The target is a BON domain-containing protein, or one domain of it, with the sequence: MVFKAATFHGTELYLESEQARRSALESAVANALAVAGGIDASDVTVTAAGQEIRLDGSVATLQEVRRATAVAESIRGVRLVRNRIVVG

The starting nanobody, numbered sequentially along its chain, is: QVQLVESGGGLVQAGGSLRLSCAASGRTSSIWYMGWFRQAPGKEREIVGAIDLLDGGTYYADSVRGRVTISRDYAQNTVYLQMNSLKPEDTAVYYCAASTFYVGRGFALQEGYDYWGQGTQVTVSS

Predicted starting complex, target first:
Amino acid sequence: MVFKAATFHGTELYLESEQARRSALESAVANALAVAGGIDASDVTVTAAGQEIRLDGSVATLQEVRRATAVAESIRGVRLVRNRIVVG
Amino acid sequence: QVQLVESGGGLVQAGGSLRLSCAASGRTSSIWYMGWFRQAPGKEREIVGAIDLLDGGTYYADSVRGRVTISRDYAQNTVYLQMNSLKPEDTAVYYCAASTFYVGRGFALQEGYDYWGQGTQVTVSS
Repeated sequence: MVFKAATFHGTELYLESEQARRSALESAVANALAVAGGIDASDVTVTAAGQEIRLDGSVATLQEVRRATAVAESIRGVRLVRNRIVVG
Repeated sequence: QVQLVESGGGLVQAGGSLRLSCAASGRTSSIWYMGWFRQAPGKEREIVGAIDLLDGGTYYADSVRGRVTISRDYAQNTVYLQMNSLKPEDTAVYYCAASTFYVGRGFALQEGYDYWGQGTQVTVSS
């Protein structure tokens, strides 16, 4: 009798699919921030949880804090941005 | 570490006016947005309006646009919701909320707020 791993395989695919989706969303936002004009995002950290993006780190100006959120919001799949970037 | 206390609720006749207050205390300098939400029995909590505390910009839900105004008193860390031309459909518990994250468009979602008041009942009779 061949042990069919379909039950466990389905669970593994779900977990891998969620991790891959989270990594893709993080990468898309991080790349968008890296190429966006008018912001130096080199000290910005991007974390995704489902469709929520959290931004941490630092930028030089308050306008750049707002710009970081605007850039992240433009990425398909982002439902909510929580921005805790500090000015400094 | 932010506390919000609503007041000003009560019973009012249809067509009347009511002003709700939300007093913020604690680490109020960390607040980016304050919002007003309401929840009628058996319904989902919904946004009424919000104010960006840095630039004073306001937003109002379509269901109340033209009938409500959000303003603030900088000296008392208080945000107000002035409601006019009240309708029985406005009957709900009204909640004040604050966000200590910059959430951009997320100000329209209850998930964009990390601190909440206990709520104040508004009842509009015909």

All structures and outcomes here are computed predictions, and none is a measurement.

V103G ranks about level with the starting design. The binder's V103, in CDR3, only grazes target T69, E73, L80 and V81. Glycine gives up the contact with L80, while neighboring Y102 gains a backbone hydrogen bond to target T69. The valine side chain seems to contribute little, and the starting design remains the incumbent, the best so far.

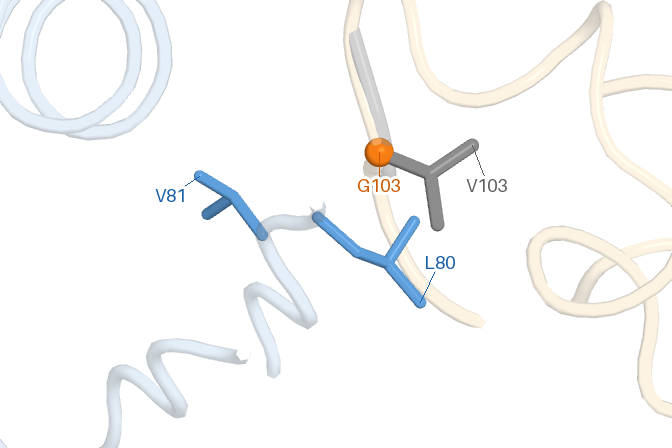
V103G beside target L80 and V81, with the old side chain in gray, the new one in orange and target residues in blue. Throughout, dashed lines are the polar contacts of just the one model drawn; some don't hold up in repeat predictions, and the text doesn't count them.

L54Q/F101E/G104N is predicted to impair binding. In the incumbent, L54 of CDR2 rests against target L62, F101 of CDR3 lies across target R82, N83 and R84, and G104 brushes target T69 and E73. The variant cannot be placed reliably, so its contacts are unknown. Exchanging hydrophobic side chains for polar ones may cost packing, even with arginines nearby to attract the glutamate.

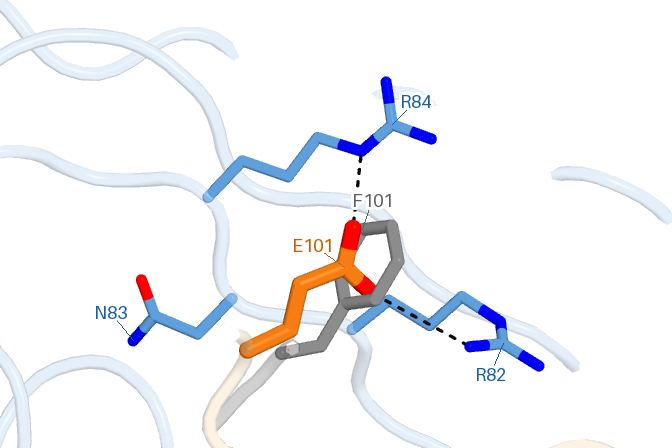
F101E with target R82, N83 and R84.

F101P/R105L/D114Y ranks lower, with no dependable binding geometry. Besides the F101 ring, it removes the binder's R105, which holds the target's helical E73 through a salt bridge, hydrogen bonds and packing. Leucine cannot pair with that charge, and proline may constrain CDR3. D114 has only a marginal contact with target R84 to lose.

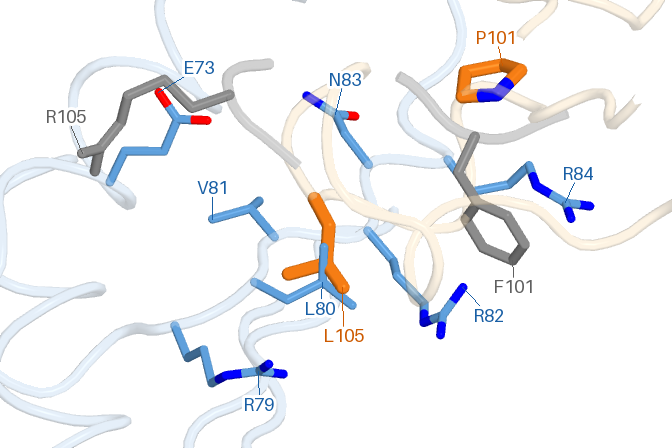
R105L and F101P laid onto the earlier design's pose, with target E73 and R79 through R84.

For R105Y/L109Y/G112S, predicted affinity is much lower, and the model settles on no clear pose. The binder's L109 and G112 sit at the fringe of the interface, the first near target R79 and the second near L80 and R82. Losing the positive charge opposite target E73 is a plausible cause, though the other mutations may contribute.

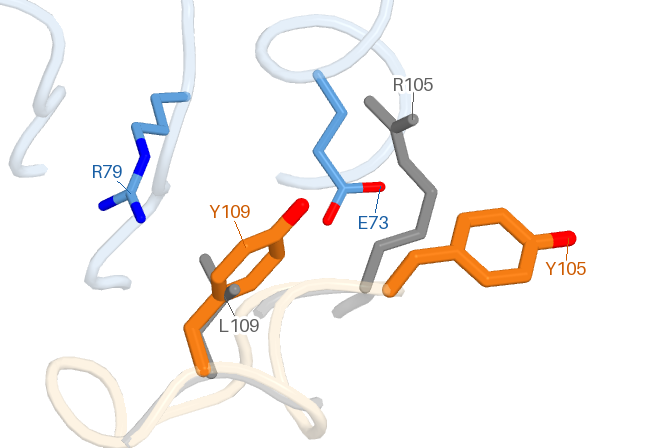
R105Y and L109Y laid onto the earlier design's pose, with target E73 and R79.

T100D/L109F is disfavored by the calculation. The original CDR3 residues make only glancing contacts, T100 with target R84 and L109 with target R79. Aspartate near an arginine might look attractive, but the variant has no trustworthy pose, and the old contacts do not explain the decline.

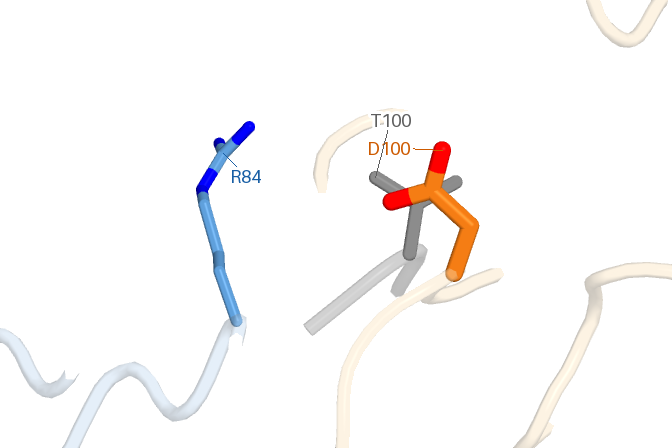
T100D next to target R84.

V103L/R105K/G106T is predicted to be damaging, and its placement is uncertain. Lysine keeps the charge facing target E73 but lacks arginine's broad, hydrogen-bonding guanidinium group. The binder also gains bulk at 103 and 106, both lightly in contact with target E73 and L80. Either change in chemistry could matter.

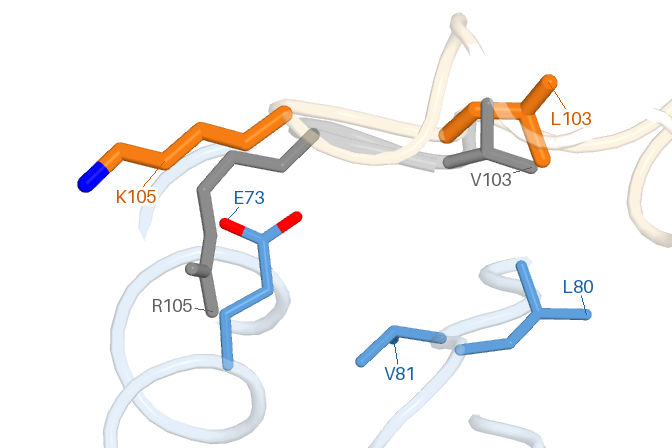
V103L and R105K with target E73, L80 and V81.

L54I/D55S/Y102F is predicted to improve binding greatly. The binder's F102 keeps the tyrosine's packing against target R66, T69 and N83, along with its backbone-to-backbone hydrogen bond to the strand residue N83. The hydrogen bond to R66 disappears, so it appears dispensable. In CDR2, I54 only skims target L62 and R66, where leucine packed against L62, and S55 stays as lightly engaged with R66 as aspartate was. These contacts do not account for so large a gain, and no single mutation can take the credit. All three carry forward in the new incumbent.

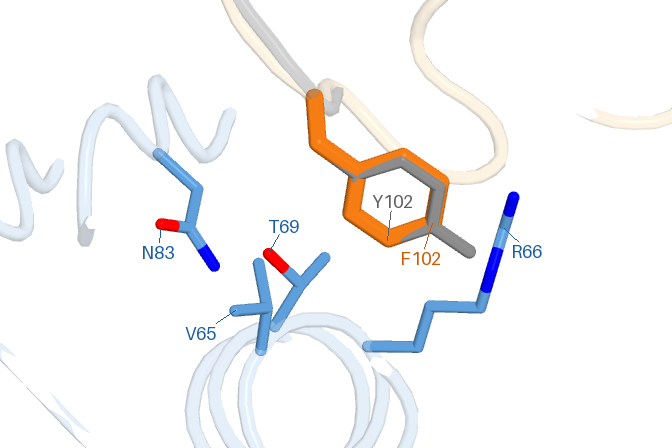
Y102F among target V65, R66, T69 and N83.

F101Y/R105G ranks far below this incumbent and yields no reliable complex. The binder's F101 now reaches target R54 as well as R82, N83 and R84. Tyrosine preserves an aromatic ring there, whereas glycine at 105 removes the entire side chain that engages target E73, making it the likelier culprit.

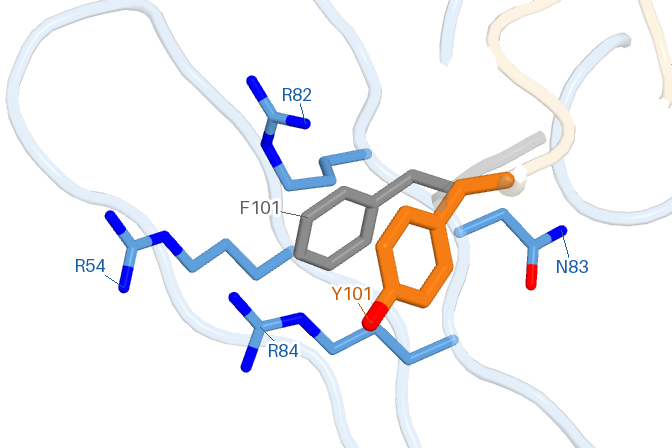
F101Y with target R54, R82, N83 and R84.

F101W/V103Q is predicted to impair binding severely. Tryptophan puts a larger ring where the binder's phenylalanine lies against the target's arginine-rich patch, and glutamine brings a longer, polar side chain near target L80 and V81. Crowding is possible, but the modelled pose is too uncertain to show it.

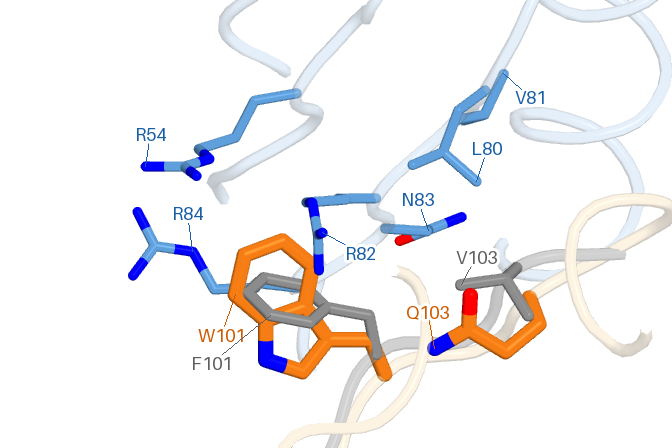
F101W and V103Q with target R54 and L80 through R84.

The calculation strongly disfavors T100I/F101M/V103F, again without a convincing pose. The binder's T100 has no persistent target contact in the incumbent. Methionine at 101 stays hydrophobic but gives up the flat aromatic face that suits arginine side chains, while phenylalanine adds considerable bulk at the lightly contacting position 103.

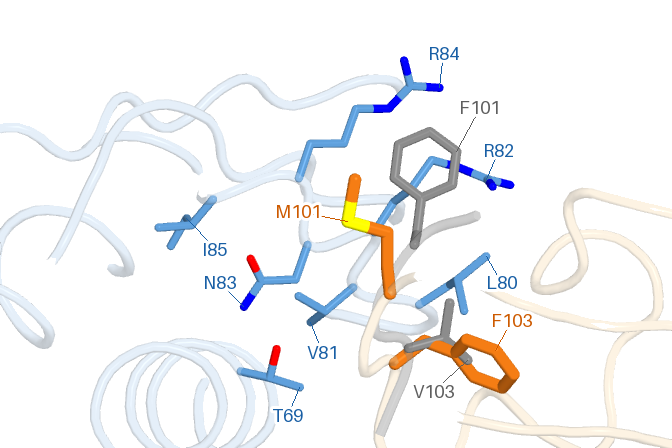
F101M and V103F with target T69 and L80 through I85.

With I54V/R105M/E111S, predicted affinity falls sharply and the binding mode is unresolved. Valine trims an already light contact with target L62 and R66. The binder's E111 bonds to target R82 through its backbone, which serine could in principle also do. Methionine at 105 offers length without charge, so the salt bridge to target E73 is the most evident casualty.

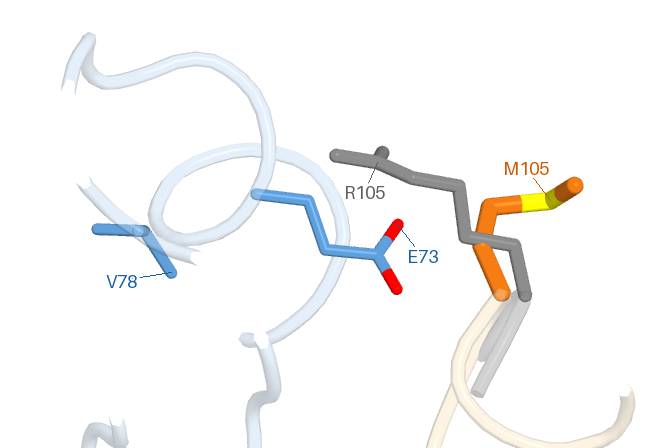
R105M near target E73 and V78.

F102L/V103N/G104T ranks much lower. The binder's L102 retains the packing and the backbone bond to target N83, and even reaches V65, while N103 remains peripheral. T104 now presses against target T69 and hydrogen-bonds to E73, but R105 loses its salt bridge to that same glutamate. Threonine may be competing with the arginine, so that added contacts come at the price of a more valuable one.

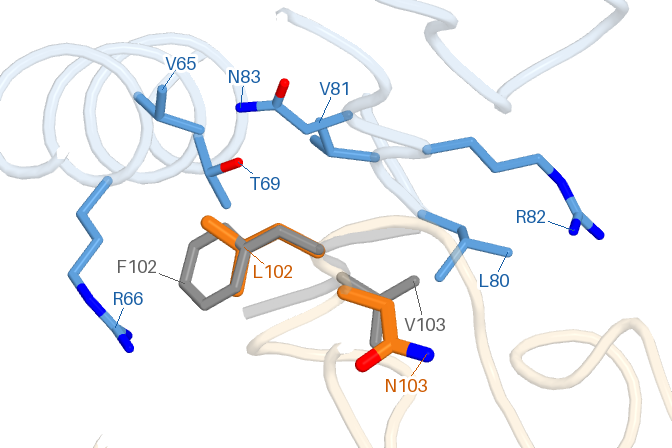
F102L and V103N with target V65, R66, T69 and L80 through N83.

R105V alone is predicted to be highly damaging. Valine still packs against target E73, and the binder's backbone still hydrogen-bonds to it. Gone are the salt bridge and the side chain's hydrogen bond to the E73 backbone. This isolated mutation shows that the ranking depends on the arginine, probably for its charge and reach together, and it fits the decline of every earlier variant that replaced R105.

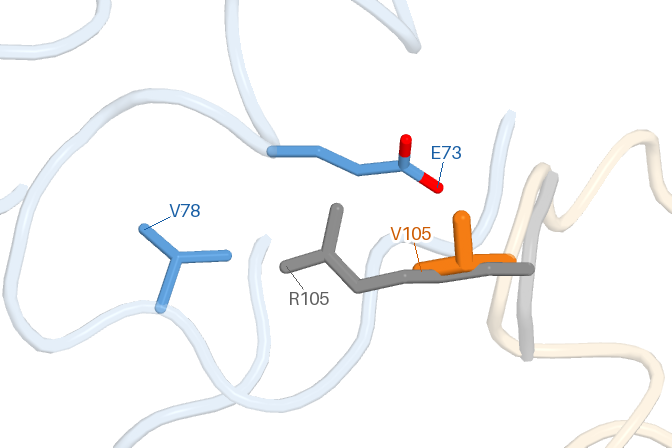
R105V near target E73 and V78.

F102H/V103I is predicted to be advantageous. Histidine keeps a flat ring against target R66, T69 and N83, preserves the backbone bond to N83, and adds a hydrogen bond to T69. I103 makes only faint contacts with target T69, E73 and V81, and the binder's D114 gains a salt bridge to target R82. A ring that both packs and hydrogen-bonds plausibly suits this partly polar site, although its effect is not separated from that of isoleucine. The pair joins the incumbent.

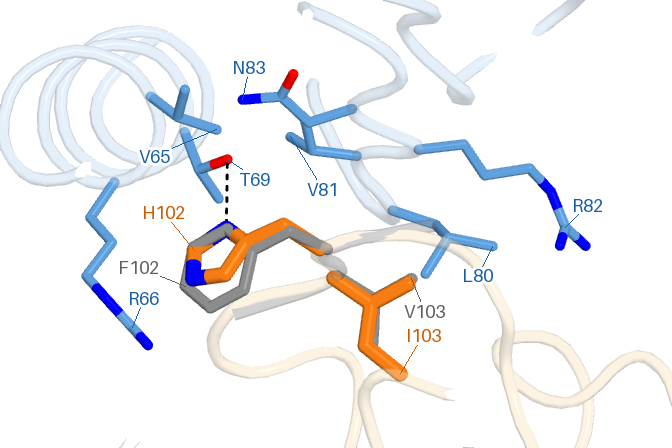
F102H and V103I with target V65, R66, T69 and L80 through N83.

D52E ranks higher than the incumbent. Both acids form a salt bridge from CDR2 to R66 on the target helix, but glutamate is longer by one methylene group. Elsewhere, the binder's F101 regains packing against target R54, and D114 loses its salt bridge to target R82. The extra reach may let the binder hold R66 while CDR3 sits more comfortably. E52 is carried forward.

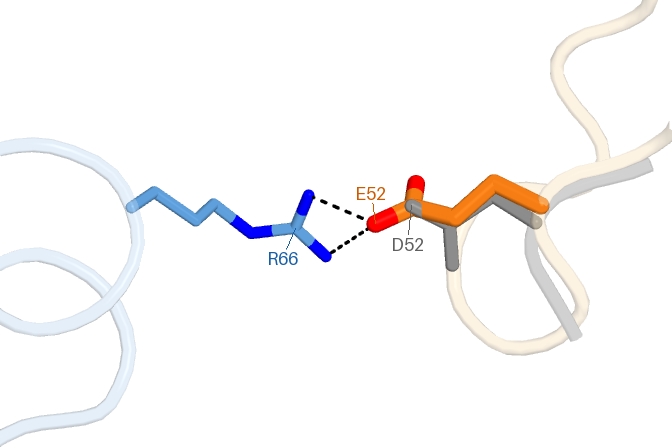
D52E opposite target R66.

L109P/E111D has a much lower predicted affinity. Proline packs against target L80, where leucine merely brushed R79, and D111 keeps the backbone hydrogen bond to target R82. The contacts leave the drop unexplained, though proline's rigid backbone or the shorter acid could disturb the shape of CDR3.

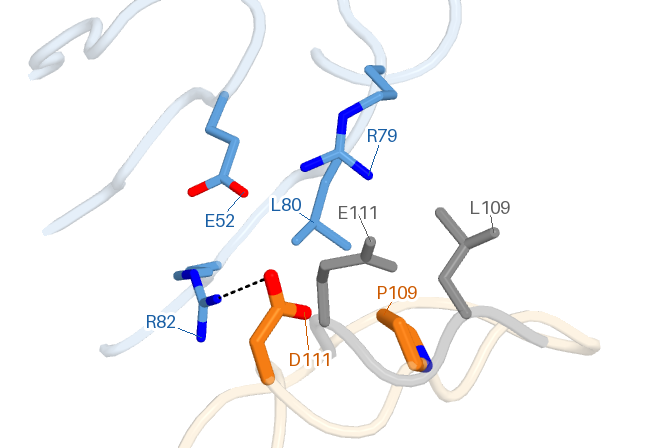
E111D and L109P with target E52, R79, L80 and R82.

W32D/G104H is strongly disfavored, and no credible pose emerges. The binder's W32, in CDR1, covers L62 and V65 on the target helix, a hydrophobic patch poorly suited to a small, charged aspartate. Histidine also introduces bulk beside target T69 and E73, at a position where the asparagine and threonine variants ranked lower too.

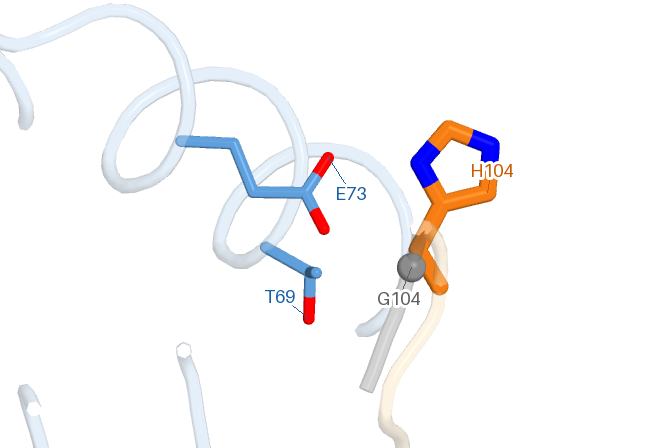
G104H beside target T69 and E73.

G112D is predicted to impair binding substantially. Glycine lies at the edge of target L80 and R82, and aspartate only grazes R82, forming no salt bridge. Other binder residues shift: F101 loses its packing on target R54, R105 trades packing on target E73 for L80, and G104 gains a backbone hydrogen bond to E73. Glycine's small size or flexibility probably helps CDR3 adopt its preferred shape.

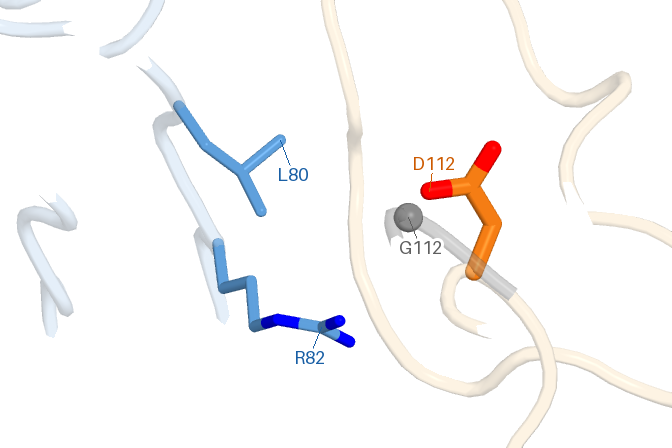
G112D near target L80 and R82.

E52D/F101Y/H102N ranks lower. D52 keeps the salt bridge to target R66 but undoes a favored mutation, and Y101 retains packing on target R82, N83 and R84 while losing R54. N102 preserves the hydrogen bonds to target T69 and N83 yet no longer packs against R66 or T69, suggesting that the ring offers something hydrogen bonds alone do not. New packing of L109 on target R79 and a restored salt bridge from D114 to target R82 do not compensate.

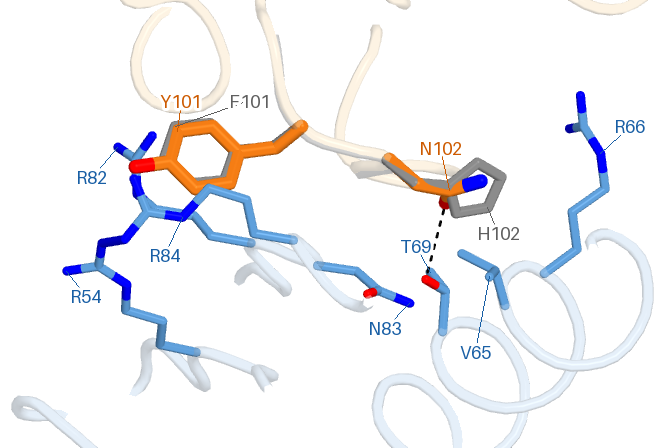
H102N and F101Y with target R54, V65, R66, T69, R82, N83 and R84.

The best design overall carries D52E/L54I/D55S/Y102H/V103I. It ranks far above the start and has a confidently predicted interface. Its sequence is: QVQLVESGGGLVQAGGSLRLSCAASGRTSSIWYMGWFRQAPGKEREIVGAIELISGGTYYADSVRGRVTISRDYAQNTVYLQMNSLKPEDTAVYYCAASTFHIGRGFALQEGYDYWGQGTQVTVSS

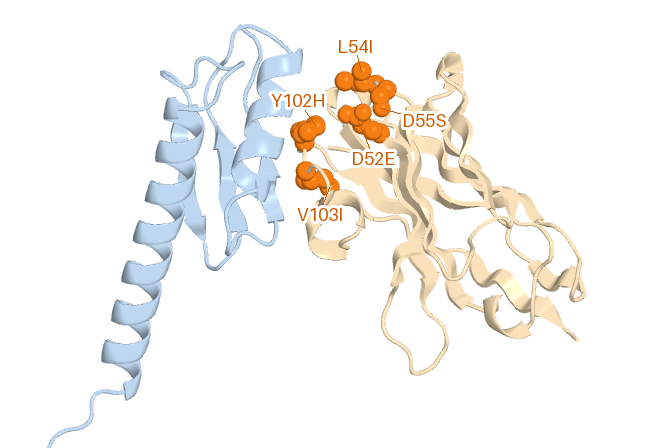
The final complex, with the target in pale blue, the binder in pale orange and side chains that differ from the start as orange spheres.

The predictions favor a binder that spans the target's helix and the neighboring strand. On the helix, they favor arginine at binder position 105 for target E73, and glutamate over aspartate at 52 for target R66. These two preferences have the firmest support, since each comes from a single mutation. Hydrophobic cover completes this side, with W32 on target L62 and V65 and I54 packing against L62 in the final model.

Toward the strand, the favored arrangement has phenylalanine at 101 against target R54, R82, N83 and R84, and a ring at 102 against R66, T69 and N83. The best design uses histidine there, which also hydrogen-bonds to T69. Backbone hydrogen bonds from binder position 102 to target N83 and from E111 to target R82 help hold CDR3 in place. Position 103 accepts glycine, valine or isoleucine in the backgrounds tried.

The calculations argue against replacing R105 or putting aspartate in place of G112. They also disfavor enlarging G104 and substituting W32, F101, L109 or E111, although those changes were only tried in combination. An acid placed near a target arginine, or an extra contact, is not enough to raise predicted affinity, especially if it disturbs the pairing with E73 or the seating of CDR3.